# Fitting a minibinder to a bacterial deaminase domain

The surface this binder covers is a largely hydrophobic helix face and the strands beside it, with charged residues around the rim. It belongs to a bacterial CMP/dCMP-type deaminase domain-containing protein.

Target sequence: MSKIGEREPIESVLMKFALLLSTRSTCERLNVGCIITSNDFQRVYSYGYNGNAKGFENKCDSNETGKCGCIHAEANALIKCSIVDAQKVILITQSPCKMCAKMIVNSGASRVYYFSNYRLDEGLQILSRGNILTSKIDL

Starting binder, 83 residues: GRARRRRYERMRELIGREAELVDIEHAPVMRSFLEPFIEDGDAAEIARDVLDLYPDVSPERRAEFLRIHAELERVDREDRADR

Predicted starting complex, target first:
């Protein structure tokens, strides 16, 4: 018998939205989505997915590892986020790389939710050193 | 101008109705998520994709969503043409 009255946590719904966004990524190597919200999740401040700069071709600049040129989902979301001094929550479909983790620390985020692990855990270590809570969401 | 503002408010209204049809409990958050796409010109596409996240929505609610969505697509096309 299913549990009557139990509802899906709002952060899980938001992660599904971030996963939806990731499918719009034109990056040949990784498809990542990111959503930034208020601490109570009720207000979405911004979103991003990885891709080339606005007006550029919707594909990687190069096939060489590390030379794709696509802007990461987290960076795209942070650039569009007008909330500078308020605490915020960041939901990312993949844990951040080192550079994006440092950007998140500087953004004033209080918490990061992620769905899957990037192959290197350096980003999560940086978030921890920056006193940002991290939680993996299982869907 | 005034026409663009009216289309924006209309799209917000239609998005809100779509959100309530698929997830009344989280409709305010879904509305907040979809609203930025109105200015980006992707609102109809993203809202349609959101429906796929809710495979258990009743056939009646799905049909009503799609009726509302046809109007959203129309308004979205007019707004893009006016840019």
């Amino acid at each position: 018998m299913s549990k009557i009255g139990e509802r899906e946590p709002i952060e899980s719904v938001l992660m599904k939205f971030a996963l939806l966004l990731s499918t719009r990524s034109t990056c040949e190597r990784l498809n990542v989505g990111c959503i930034i919200t208020s601490n109570d999740f009720q207000r979405v401040y911004s979103y991003g997915y990885n891709g080339n700069a606005k007006g550029f071709e919707n594909k990687c600049d190069s096939n060489e590892t590390g030379k794709c040129g696509c802007i990461h989902a987290e960076a795209n979301a942070l650039i569009k986020c007008s909330i500078v001094d308020a605490q915020k929550v960041i939901l990312i479909t993949q844990s951040p790389c080192k550079m994006c983790a440092k950007m998140i620390v500087n953004s004033g985020a209080s918490r990061v939710y992620y769905f899957s692990n990037y192959r290197l855990d350096e980003g999560l270590q940086i978030l921890s050193r920056g006193n940002i809570l991290t939680s993996k969401i299982d869907l | 101008g005034r026409a663009r503002r009216r289309r924006y408010e209309r799209m917000r209204e239609l998005i809100g109705r779509e959100a309530e049809l698929v997830d009344i409990e989280h409709a305010p958050v879904m509305r907040s998520f979809l609203e930025p796409f109105i200015e980006d010109g992707d609102a109809a596409e993203i809202a349609r994709d959101v429906l796929d996240l809710y495979p258990d929505v009743s056939p009646e609610r799905r049909a009503e969503f799609l009726r509302i969505h046809a109007e959203l697509e129309r308004v979205d096309r007019e707004d893009r043409a006016d840019r």

The binder's second helix lies across the target's Ile10, Phe17, Leu21, Ile35, Val44 and Tyr47, while its third meets Lys16, Phe17, Leu20 and Arg24. Every structure and every verdict on binding here is computed, not measured. Each trial makes replacements in the parent, the best binder so far, and is judged against it.

## 1. E25L and F37L

Together, E25L and F37L make a far poorer predicted binder. In the parent's second helix, Glu25 only grazes the target's Arg7, while Phe37 rests against target Leu21 and Tyr47. The variant cannot be placed reliably, so no contacts explain the drop.

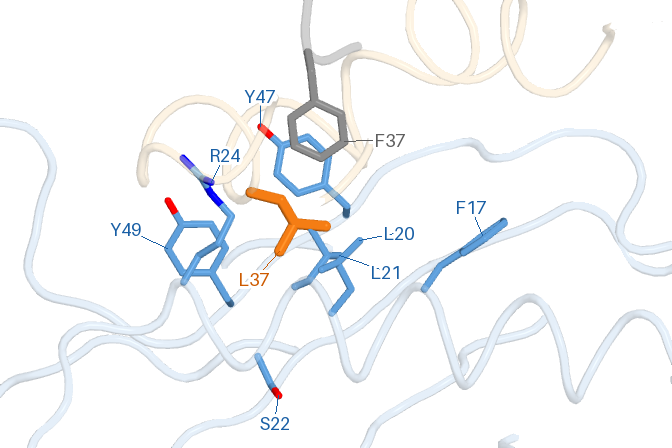
F37L laid onto the parent's pose near target Leu21 and Tyr47, with the old side chain gray, the new one orange and target residues blue. These views use one predicted model apiece and draw its polar contacts as dashes; the discussion ignores those that don't recur across predictions.

## 2. M30I and F37L

This pair is expected to help. Ile30 takes over the methionine's contact with target Phe17, and Leu37 keeps Tyr47 but lets go of Leu21. Elsewhere, the binder's Phe33 reaches target Val44, its Val50 meets Phe17 and its Asp42 hydrogen-bonds to Tyr49, although His26 and Val29 each lose a contact.

Since both trials contain F37L, their difference lies in having Ile30, avoiding Leu25, or both. M30I and F37L pass into the new parent.

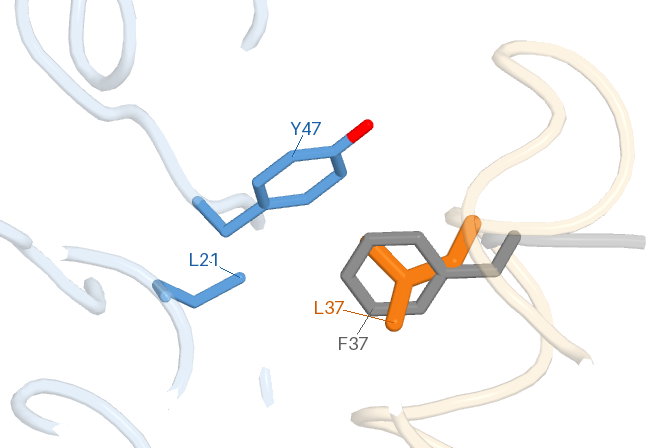
F37L beside target Leu21 and Tyr47.

## 3. V29Q and S32V

V29Q with S32V is predicted to destabilize the complex severely. Binder position 29 trades the target's Gln42 for Ile10. Val32 still touches target Val44, but loses Arg43 and has no hydroxyl to hydrogen-bond with the Val44 backbone. That missing polar anchor is a plausible cause, though it is not tested alone.

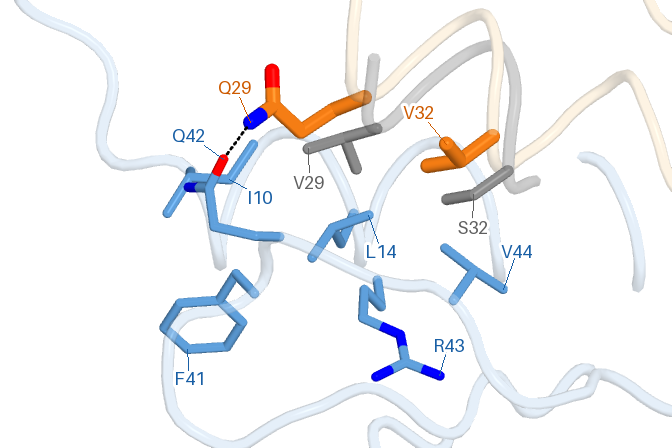
V29Q and S32V near target Ile10, Gln42, Arg43 and Val44.

## 4. V29A and F33Y

The predicted binder is much poorer with V29A and F33Y. Ala29 stays against target Gln42 and adds a backbone hydrogen bond to it. Tyr33 keeps the phenylalanine's neighbours, target Phe17, Leu21, Ile35 and Val44, and bonds to the Phe17 backbone. Burying a hydroxyl in this greasy pocket may cost more than the bond repays, and the binder's Asp42 also loses target Tyr49.

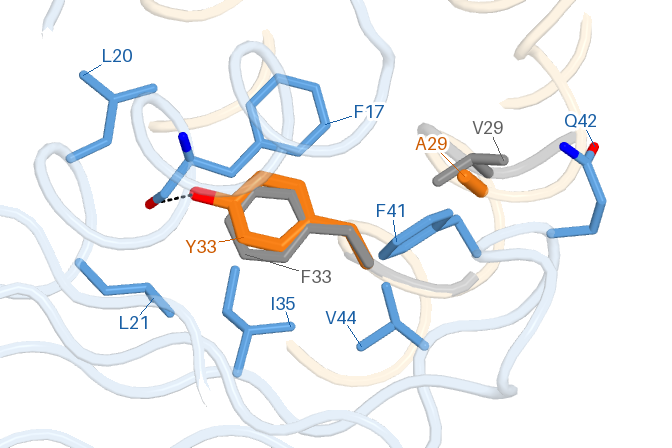
F33Y and V29A among target Phe17, Leu21, Ile35, Gln42 and Val44.

## 5. D49E and L53Q

These third-helix replacements are expected to hurt badly. Glu49 lies against target Leu20, as the aspartate does. Leu53, however, covers target Lys16, Phe17 and Leu20, whereas Gln53 leaves Phe17 and only skims the other two. A polar amide is probably a poor cover for that hydrophobic patch.

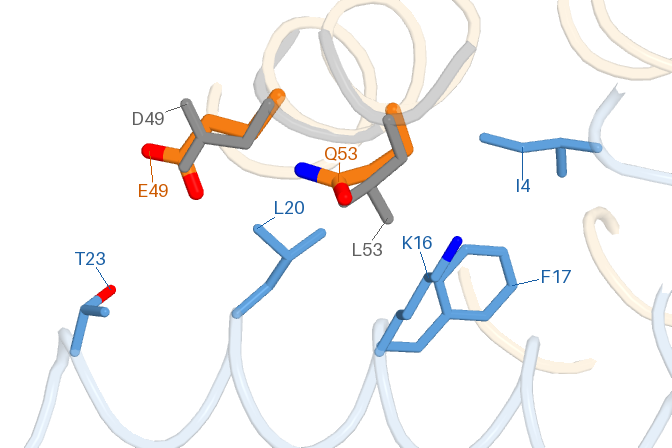
L53Q and D49E facing target Lys16, Phe17 and Leu20.

## 6. E25P and D40N

E25P and D40N leave predicted binding about the same, so the parent stays. Pro25 gives up the salt bridge that Glu25 makes to target Arg7 in this parent. Asn40 loses one to target Lys80, but keeps the hydrogen bond to Tyr47 and adds another to Tyr49. Neither bridge looks essential, though the new bond may compensate.

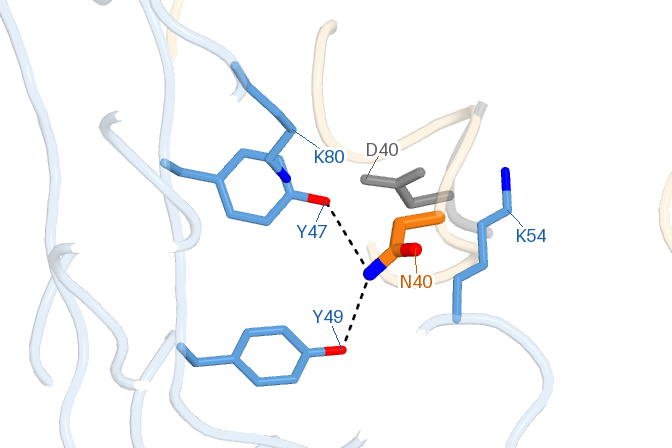
D40N near target Tyr47, Tyr49 and Lys80.

## 7. F33L and D40R

Combining F33L with D40R gives a far poorer predicted binder. The smaller Leu33 no longer reaches target Leu21, and Arg40 puts a positive charge beside target Lys80, where the aspartate forms a salt bridge. The binder's Ser32 also loses its hydrogen bond to target Val44. An underfilled pocket and charge repulsion could both contribute.

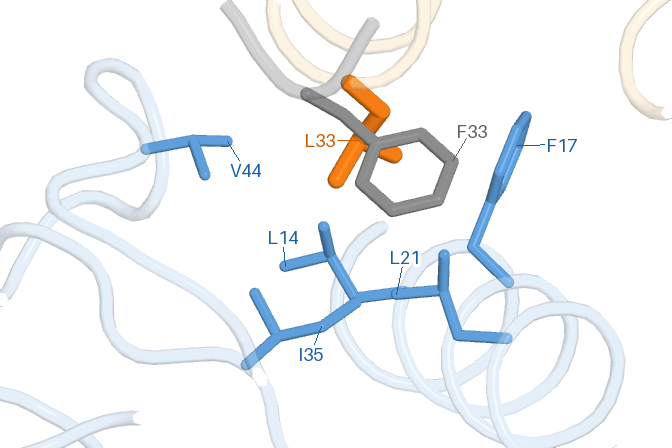
F33L among target Phe17, Leu21, Ile35 and Val44.

## 8. E25K and D49E

The complex is predicted to be stabilized by E25K and D49E. Lys25 drops the bridge to target Arg7 and finds no lasting partner, while Glu49 remains on target Leu20. The gains appear at the target's N-terminus: binder Asp52 makes a backbone hydrogen bond to Lys3, and binder Leu53 leaves Lys16, touches Met1 and pairs backbones with Ile4.

Neither replacement can take sole credit, and both enter the parent. That Glu49 is accommodated here points to L53Q as the likelier problem in trial 5.

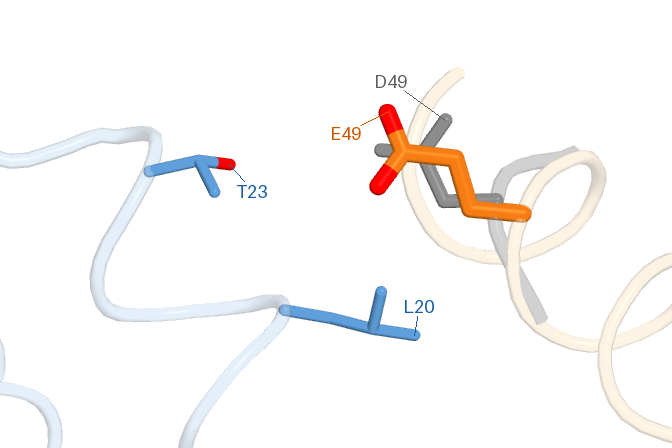
D49E beside target Leu20 and Thr23.

## 9. L37F and P55L

A large loss in predicted stability follows L37F and P55L. In this parent, Leu37 touches both target Leu21 and Tyr47, and Pro55, in the loop after the third helix, leans on target Lys3. Removing the proline might loosen that loop, but the variant's placement is too uncertain to tell.

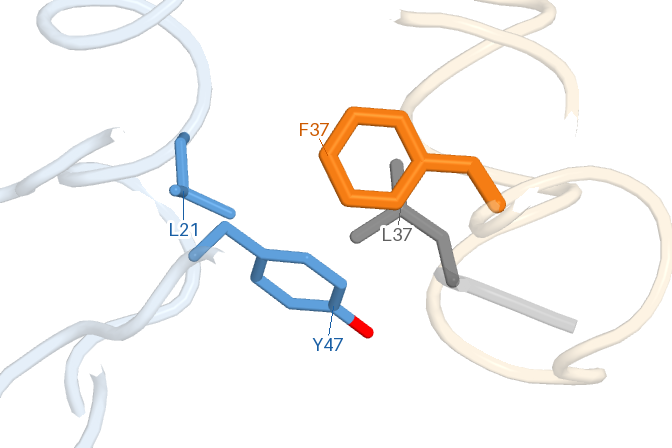
L37F next to target Leu21 and Tyr47.

## 10. H26W and S32Y

H26W and S32Y are expected to hurt greatly. The parent's His26 sits against target Ile10 and Val13, and its Ser32 nestles beside target Arg43 and Val44. Two bulky rings may not fit there, although no dependable model of the complex emerges to show a clash.

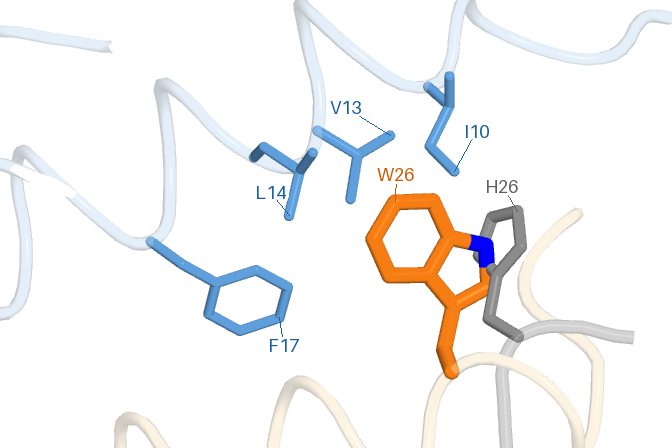
H26W near target Ile10, Val13, Leu14 and Phe17.

## 11. H26R and D52E

Predicted binding is essentially unchanged by H26R and D52E, and neither is kept. Arg26 retains target Ile10 and exchanges Val13 for a hydrogen bond to the Glu8 backbone. Glu52 preserves the backbone hydrogen bond to target Lys3. Both positions seem to have room for a longer, flexible side chain.

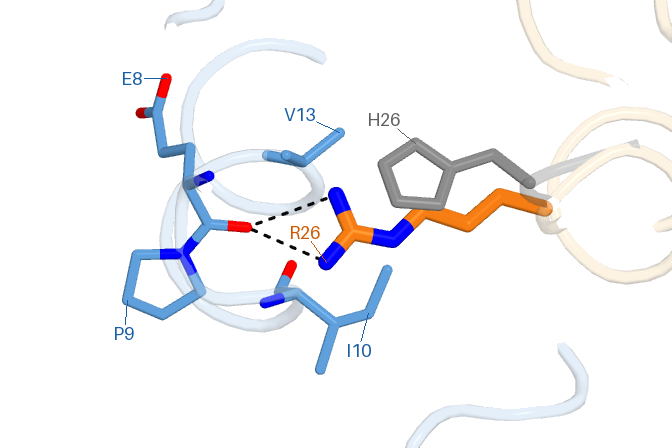
H26R beside target Glu8, Ile10 and Val13.

## 12. L37E and D42E

With L37E and D42E, the design is a much poorer predicted binder. The first puts a charge where leucine meets target Leu21 and Tyr47. The second lengthens an aspartate that pairs with target Arg24 and hydrogen-bonds to Tyr49. Either could be disruptive, and the variant yields no trustworthy arrangement to inspect.

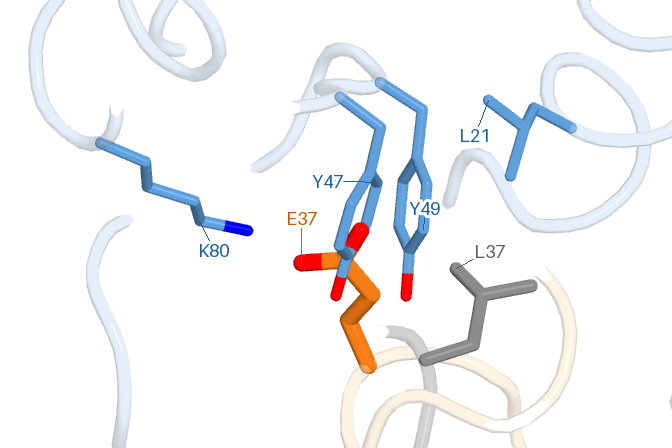
L37E laid onto the parent's pose near target Leu21, Tyr47, Tyr49 and Lys80.

## 13. R6A and I30L

R6A and I30L are expected to hurt. Position 6, in the binder's first helix, has no persistent target contact before or after, and Leu30 still meets target Phe17. Yet three binder contacts vanish: His26 with target Val13, Leu37 with Leu21, and Asp52 with Lys3. Isoleucine's shape may seat the helix better, though an indirect effect of R6A remains possible.

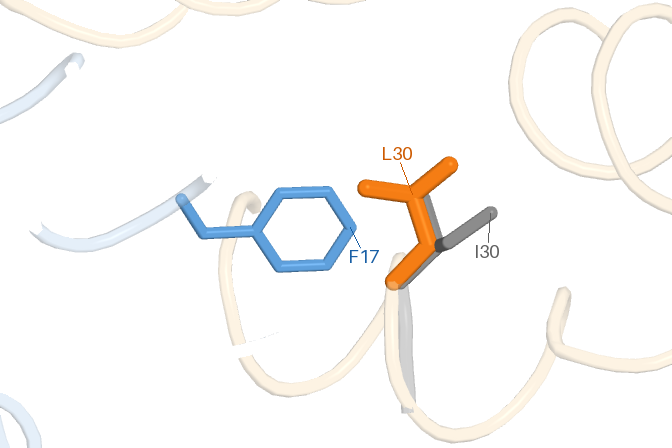
I30L against target Phe17.

## 14. F33W and E45R

This combination is predicted to destabilize the complex sharply. Tryptophan may be too large for the pocket around the binder's Phe33, and E45R turns a salt-bridge partner of target Arg24 into a positive charge. Both explanations rest on the parent's contacts, because the variant's position is unresolved.

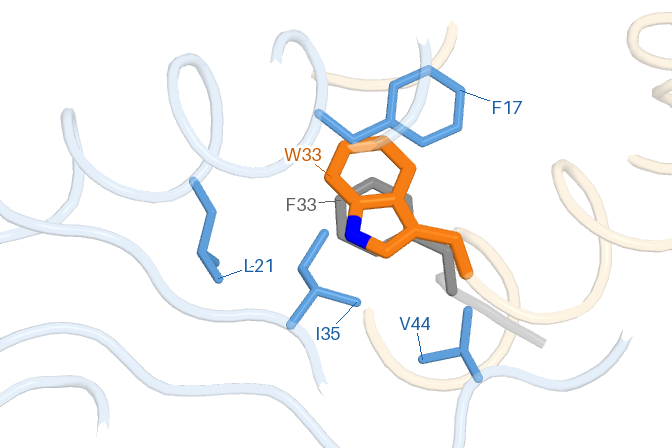
F33W among target Phe17, Leu21, Ile35 and Val44.

## 15. S32A and L37F

S32A plus L37F makes a far poorer predicted binder. Ala32 still touches target Arg43 and Val44 but cannot make the serine's hydrogen bond. Phe37 has the same neighbours as leucine, yet binder Phe33 loses target Val44 and binder Asp40 loses its bridge to Lys80. The missing hydroxyl, the larger ring or both may unsettle the second helix.

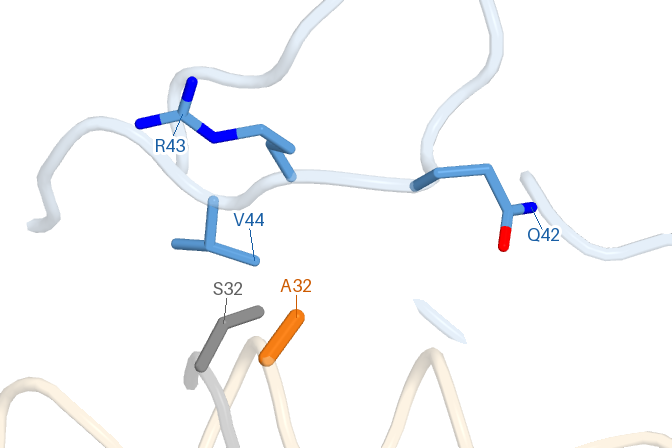
S32A beside target Gln42, Arg43 and Val44.

## 16. F33L and D52N

Here too the replacements are expected to hurt heavily, and the complex cannot be modelled with confidence. The parent's Asp52 makes a backbone hydrogen bond to target Lys3, which asparagine could in principle keep. Suspicion therefore falls on shrinking Phe33, as in trial 7, though F33L is never tested alone.

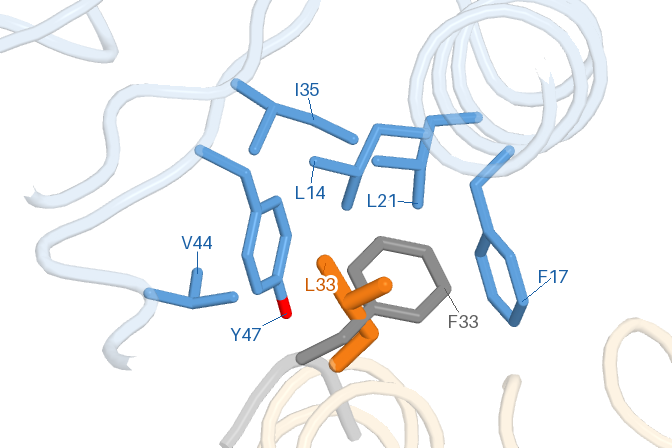
F33L near target Phe17, Leu21, Ile35, Val44 and Tyr47.

## 17. S32E and L37H

S32E and L37H are predicted to destabilize the complex greatly. Glu32 preserves the serine's contacts, including the hydrogen bond to target Val44, while His37 keeps target Tyr47 but loses Leu21. The binder moves on the surface, and its Asp40 and Asp42 lose their bonds to target Lys80 and Tyr49, respectively. Keeping the Val44 bond appears insufficient when these sites take bulkier polar residues.

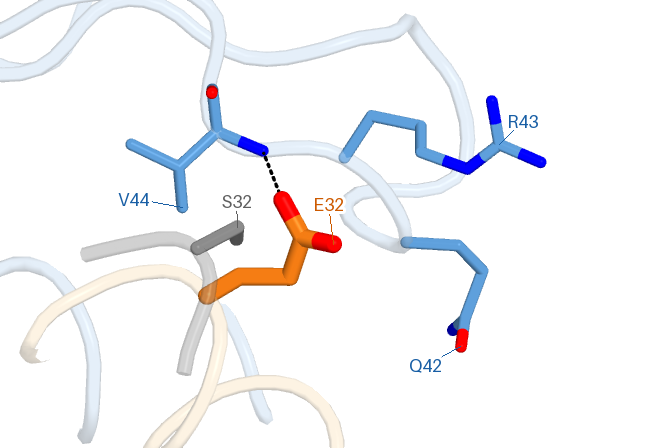
S32E beside target Gln42, Arg43 and Val44.

## What this target wants

The best design comes from trial 8 and carries E25K, M30I, F37L and D49E. It is a far better predicted binder than the start, with a confidently modelled interface.

Final sequence: GRARRRRYERMRELIGREAELVDIKHAPVIRSFLEPLIEDGDAAEIAREVLDLYPDVSPERRAEFLRIHAELERVDREDRADR

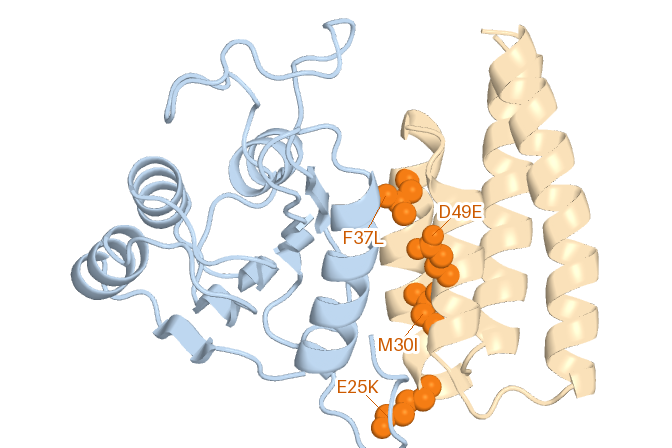
The final complex, with the target pale blue, the binder pale orange and side chains that differ from the start as orange spheres.

The predictions favor a hydrophobic centre of well-matched sizes. Binder Phe33 fills the pocket formed by target Phe17, Leu21, Ile35 and Val44, and every variant with tyrosine, leucine or tryptophan there fares much worse. Around it, Ile30 covers target Phe17, Leu37 spans Leu21 and Tyr47, and Leu53 links Phe17 and Leu20 to the target's N-terminus.

At the rim, they favor a small hydrogen-bonding serine at binder position 32, acids at 42 and 45 facing target Arg24, and aspartate or asparagine at 40 for target Tyr47. Binder positions 25, 26 and 52 tolerate some variety.

The models argue against polar side chains at binder positions 37 and 53, large rings at 26 and 32, and positive charges facing target Arg24 or Lys80. Because the replacements all come in pairs, these single-position preferences remain inferences.